Changing an antibody Fv against a CARDB domain-containing protein

The target, from a CARDB domain-containing protein of unclassified Halobacteriales: MVREDEDSGAETVKVEGEAENVSGGELDYAEVEVKFYEGDTLAESFLDNINGWSAGETWAFEVQYSGIGEDAAAITDYEIRAGTSL

The starting antibody: VH: QVQLQQSGAEVKKPGESLKISCEASGYNLTNLWIGWVRQMPGKGLEWMGIIFLKNSFTRYSPPFQGQVTITADRSITTAYLEWSSLKASDTAMYYCARHHHTWDDTYLDPWGQGTLVTVSS VL: DIQMTQSPDSLAVSLGERATINCESSQTIYDDYDDKNYLAWYQQKPGQPPKLLISWASRRASGVPDRFSGSGSGTSFTLTISSLQAEDVAVYYCQQLLDLLGTFGQGTRLEIK

The site lies mostly on strands, mixing charged side chains (E31, E33, K35, R81) with aromatic and hydrophobic ones (Y29, F46, L47). Target residues have no prefix, while H: and L: mark the antibody's heavy and light chains, each numbered sequentially. Every mutant is compared with the parent sequence, the best design so far. However plausible they look, the structures and binding effects are computed, not measured.

1. Problem: Should I expect F to G at position H:52, with W to F at H:103, to boost binding? Solution: No, expect a decline. One change removes a CDR-H2 ring and the other shrinks a CDR-H3 ring. Lost aromatic surface may matter, but neither antibody is placed reliably on the target.

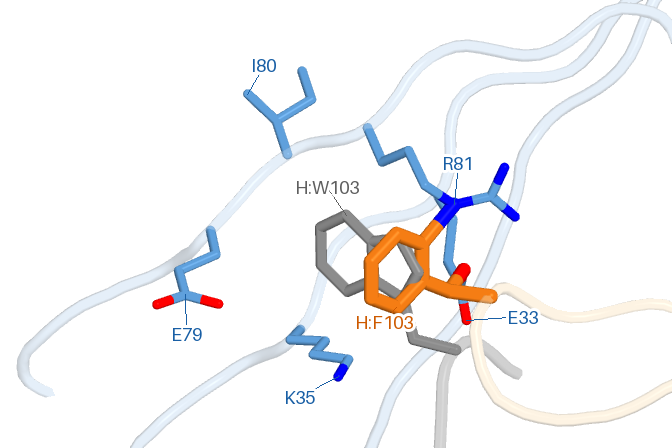
W to F at H:103 near E33, K35 and R81, with the old side chain gray, the new orange and target residues blue. These views use one predicted model apiece and draw its polar contacts as dashes; the text goes by what most predictions agree on, which may be fewer bonds.

2. Problem: What are W to L at position H:33, F to Y at H:52, N to T at H:55 and R to K at H:59 likely to do to binding? Solution: Diminish it, by prediction. With the binding geometry uncertain, no single change can be blamed.

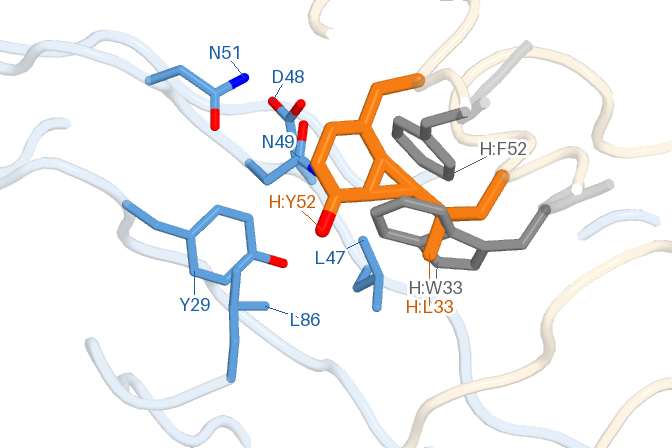
F to Y at H:52 and W to L at H:33, near Y29, L47 and N49.

3. Problem: Is F to T at position H:52, with L to I at L:100, a gain, a loss or neutral for binding? Solution: A predicted loss. Threonine gives up a ring and isoleucine moves a branch point, but there are no dependable contacts to interpret.

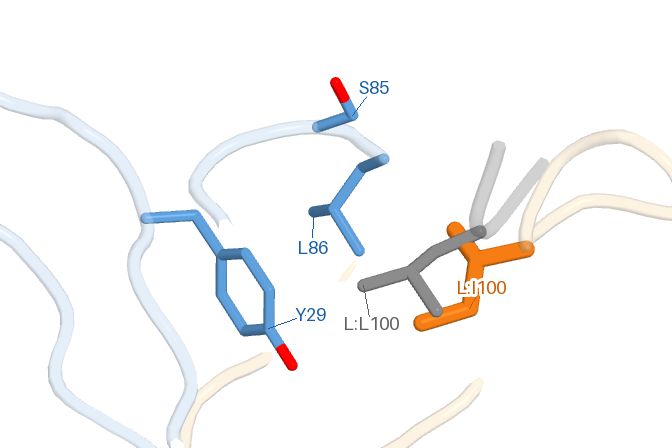
L to I at L:100, near Y29, S85 and L86.

4. Problem: In your view, does Y to R at position H:27, with D to E at L:99, make the antibody stick better? Solution: No, predicted binding stays roughly where it is. Placement remains uncertain, and the parent sequence stands.

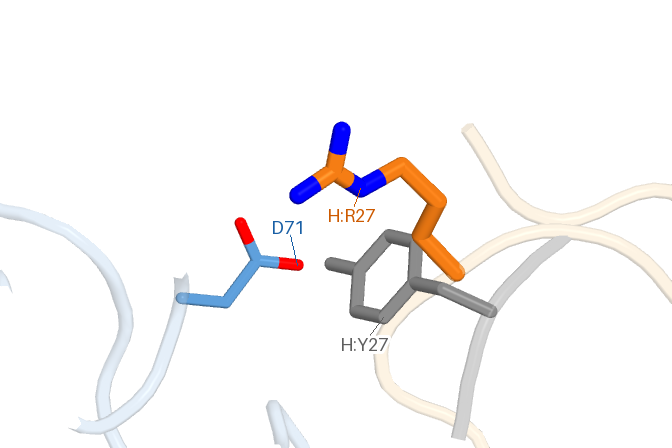
Y to R at H:27 near D71, with the old binder laid onto the new pose.

5. Problem: Does N to Y at position H:55 hurt binding? Solution: Yes, it is predicted to hurt. A bulky ring may suit this CDR-H2 position less than a small amide, though no trustworthy structure shows why.

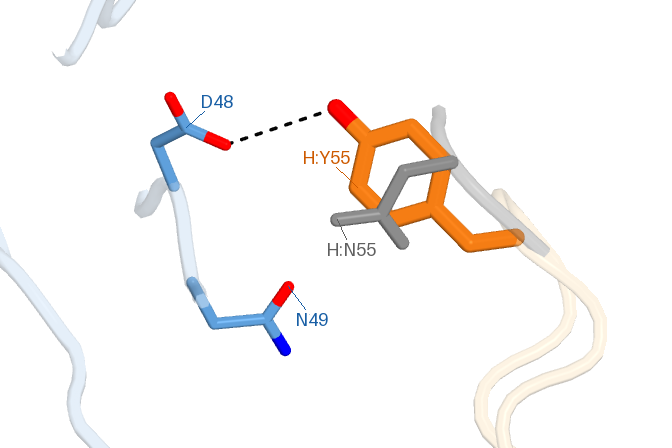
N to Y at H:55, near D48 and N49.

6. Problem: Should I expect N to T at position H:28 to boost binding? Solution: Yes, a boost is predicted, and this mutant becomes the parent sequence. The antibody now has a credible placement, with H:T28 grazing S66. So slight a contact hardly explains the gain; the branched threonine may instead help shape CDR-H1.

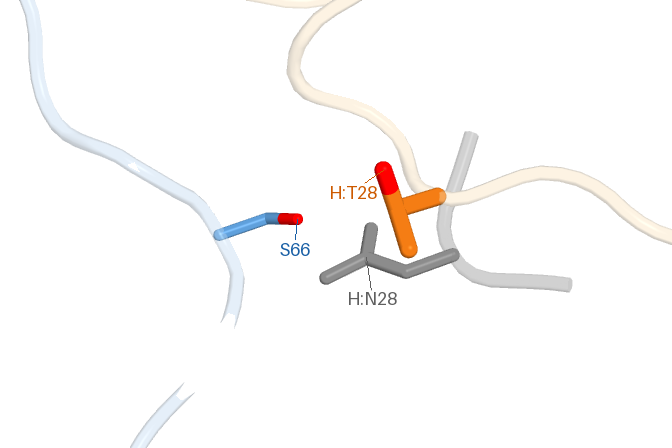
N to T at H:28 near S66, with the old binder laid onto the new pose.

7. Problem: What are T to D at position H:30 and K to N at L:36 likely to do to binding? Solution: Enhance it, by prediction, so both are kept. H:D30 rests against F46 as the threonine does, and neither residue at L:36 holds a contact. Nearby, H:N31 gains a hydrogen bond to E44, which may outweigh H:W33 losing touch with Y29.

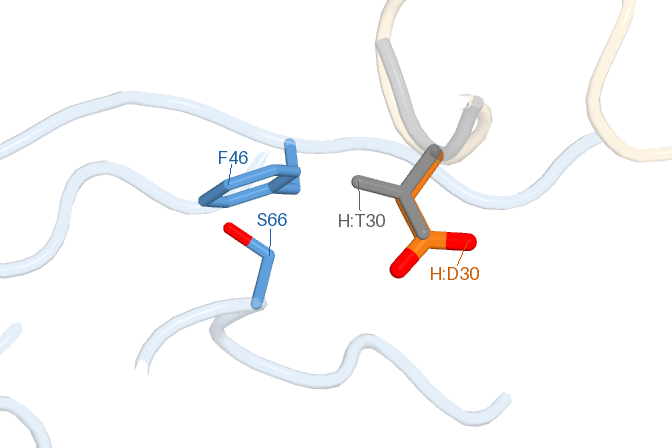
T to D at H:30, near F46 and S66.

8. Problem: Is W to D at position H:103 a gain, a loss or neutral? Solution: A large predicted loss. H:W103 lies against E33, K35, E79, I80 and R81, and its backbone hydrogen-bonds to E33. With aspartate, the antibody has no reliable placement. The broad ring probably covers the carbon stems of those charged side chains, whereas aspartate leaves a gap and brings negative charge near the glutamates.

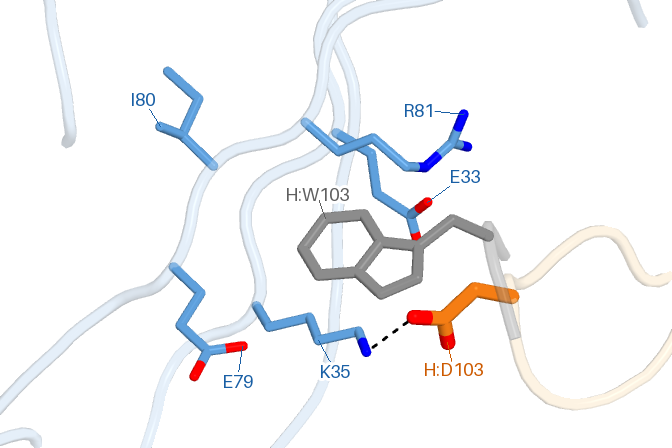
W to D at H:103, near E33, K35, E79, I80 and R81.

9. Problem: Would you say F to Y at position H:52, with D to E at L:34, makes the antibody stick better? Solution: No, predicted binding worsens. H:Y52 still meets L47 and adds a hydrogen bond to its backbone, while L:E34 keeps the R81 salt bridge and adds packing there. However, H:K54 loses its own bond to the L47 backbone, H:D30 leaves F46, and L:L100 leaves L86. These losses may outweigh the local gains.

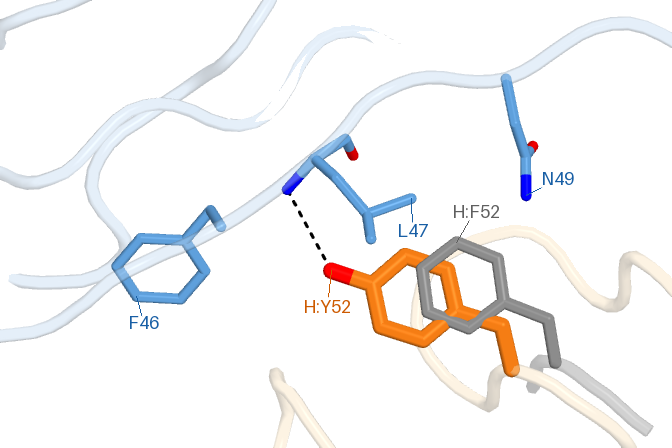
F to Y at H:52, near F46, L47 and N49.

10. Problem: Does N to V at position H:31, with F to K at H:52, hurt binding? Solution: Yes, predicted binding suffers badly, and placement becomes uncertain. In the parent sequence, H:N31 touches F46 and hydrogen-bonds to E44 and the S45 backbone, while H:F52 meets L47. Valine's side chain cannot hydrogen-bond, and lysine is a poor partner for leucine, so either could be responsible.

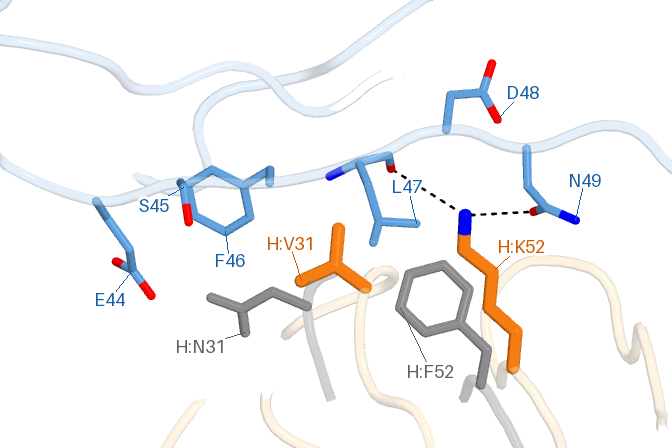
F to K at H:52 and N to V at H:31, near E44, S45, F46 and L47.

11. Problem: Should I expect L to N at position L:97, with L to A at L:98, to boost binding? Solution: Yes, expect a boost; both are carried forward. L:98 trades a glancing contact with S85 for packing against L86, which L:L100 gives up. L:97 holds no contact either way, and H:K54 gains a hydrogen bond to the E62 backbone. A trimmer CDR-L3 may let the antibody settle differently.

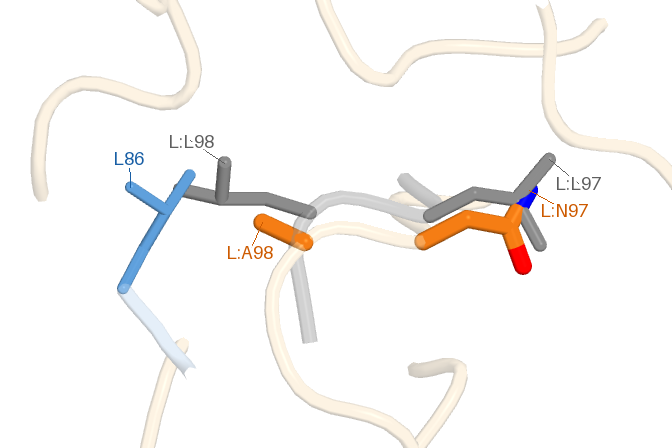
L to A at L:98 and L to N at L:97, with target L86.

12. Problem: What are W to F at position H:103 and D to K at L:34 likely to do to binding? Solution: They are expected to diminish it. H:F103 retains E33 and R81 and reaches A82, but loses K35, E79 and I80. L:K34 forfeits the salt bridge to R81. Both the smaller ring and the reversed charge are plausible costs.

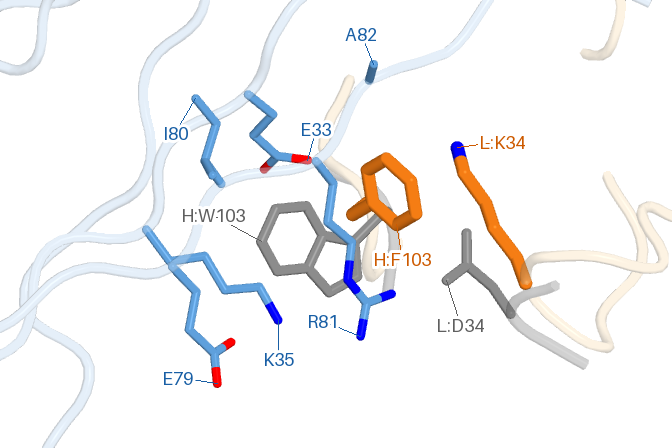
W to F at H:103 and D to K at L:34, near E33, K35, E79 and R81.

13. Problem: How would you label L to F at position H:29, D to F at L:32, S to F at L:58 and D to N at L:99: gain, loss or neutral? Solution: A predicted gain, and all four are kept. None of the phenylalanine positions holds a target contact before or after. L:N99 brushes L86 as well as S85, and H:K54 loses its bond to E62. These contacts do not explain the improvement.

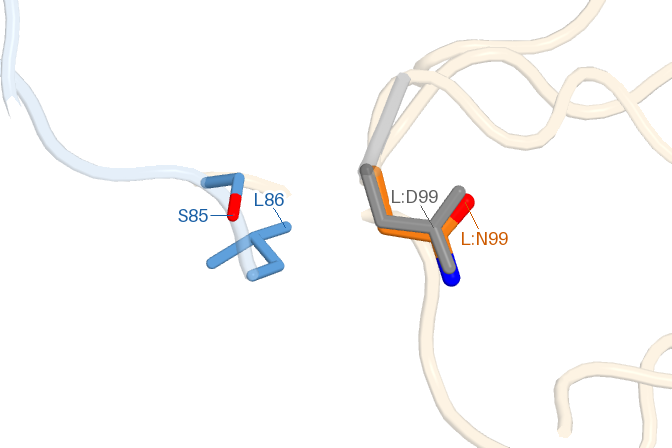
D to N at L:99, near S85 and L86.

14. Problem: In your view, does W to H at position H:33, with T to H at H:102, make the antibody stick better? Solution: No, predicted binding is far worse. H:H33 still meets L47, but H:102 loses its faint contacts with E33 and S45. Although H:F52 gains contact with N49, H:D30 leaves F46 and H:K54 loses its bond to the L47 backbone. Either change may unsettle the heavy chain along this strand.

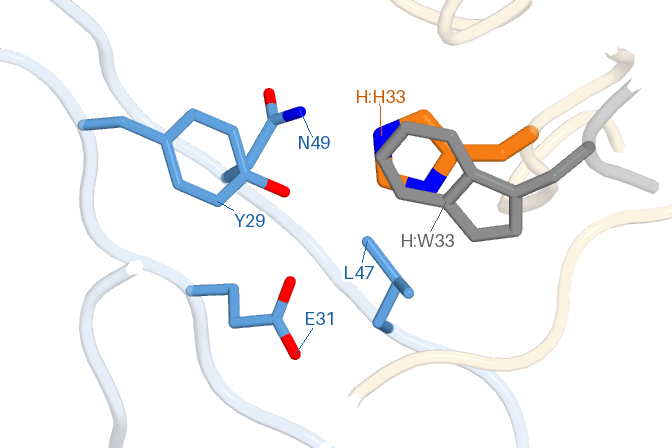
W to H at H:33, near Y29, E31, L47 and N49.

15. Problem: Does Y to F at position H:27, with T to Q at H:106, hurt binding? Solution: No, it is predicted to help, and both join the parent sequence. Neither position holds a target contact before or after, so the effect appears indirect. L:F32 now lies against Y29 and G83 and forms a backbone-to-backbone hydrogen bond with T84. This may more than repay losing the L:D34 salt bridge to R81 and the L:A98 contact with L86.

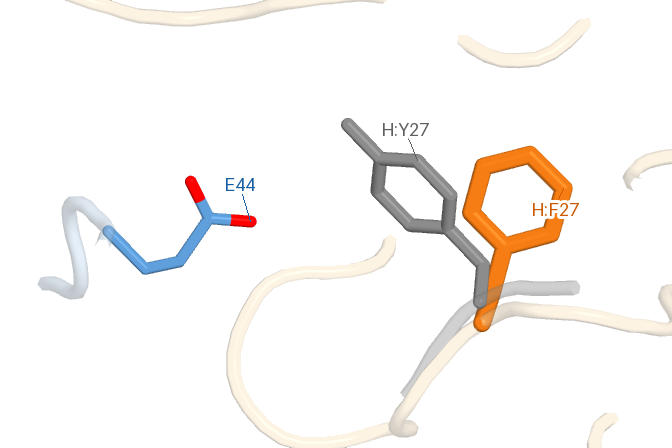
Y to F at H:27, with target E44.

16. Problem: Should I expect D to N at position H:104, with Y to F at L:33, to boost binding? Solution: No, expect a decline. The salt bridge from H:104 to K35 becomes a hydrogen bond. Without its hydroxyl, L:33 loses its hydrogen bond to E31 and its packing against E31, A82 and G83, keeping only R81. L:F32 also loses its bond to T84. The charge, the hydroxyl or both probably matter.

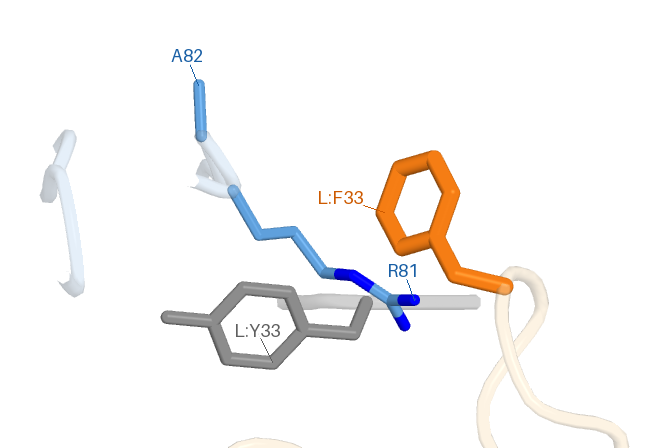
Y to F at L:33 near R81 and A82, with the old binder laid onto the new pose.

The best design is mutant 15, confidently placed and predicted to bind far better than the start: VH: QVQLQQSGAEVKKPGESLKISCEASGFTFDNLWIGWVRQMPGKGLEWMGIIFLKNSFTRYSPPFQGQVTITADRSITTAYLEWSSLKASDTAMYYCARHHHTWDDQYLDPWGQGTLVTVSS VL: DIQMTQSPDSLAVSLGERATINCESSQTIYDFYDDNNYLAWYQQKPGQPPKLLISWAFRRASGVPDRFSGSGSGTSFTLTISSLQAEDVAVYYCQQNANLLGTFGQGTRLEIK

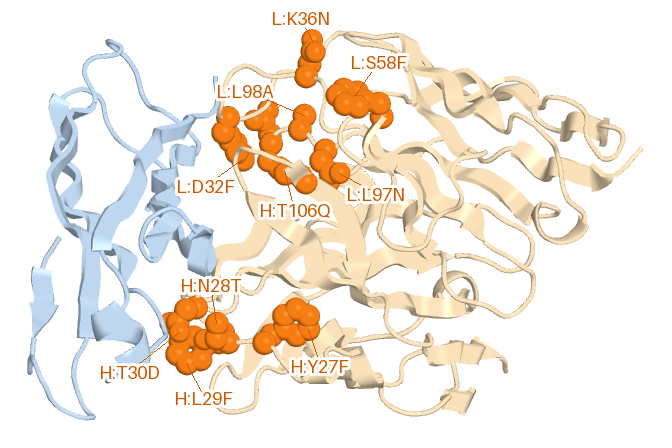
The whole final complex, with the target pale blue, the binder pale orange and side chains that differ from the start as orange spheres.

What does this target want? The predictions favor tryptophan at H:103, spread over E33, K35 and E79 to R81, beside an acidic H:104 facing K35. Along E44 to N49, they favor hydrogen-bonding asparagines at H:31 and H:55, aromatic H:W33 and H:F52 against L47, H:K54 bonded to its backbone, and compact H:T28 and H:D30 by F46 and S66. H:F57, L:F32 and L:L100 give Y29 hydrophobic partners, H:H101 and L:Y33 hydrogen-bond to E31, and H:R59 pairs with D28.

The predictions argue most directly against aspartate at H:103 and tyrosine at H:55, each tested alone. Replacing H:F52, H:W33 or H:N31, neutralizing H:D104 and removing the L:Y33 hydroxyl also look unfavorable, though that evidence comes only from combined changes.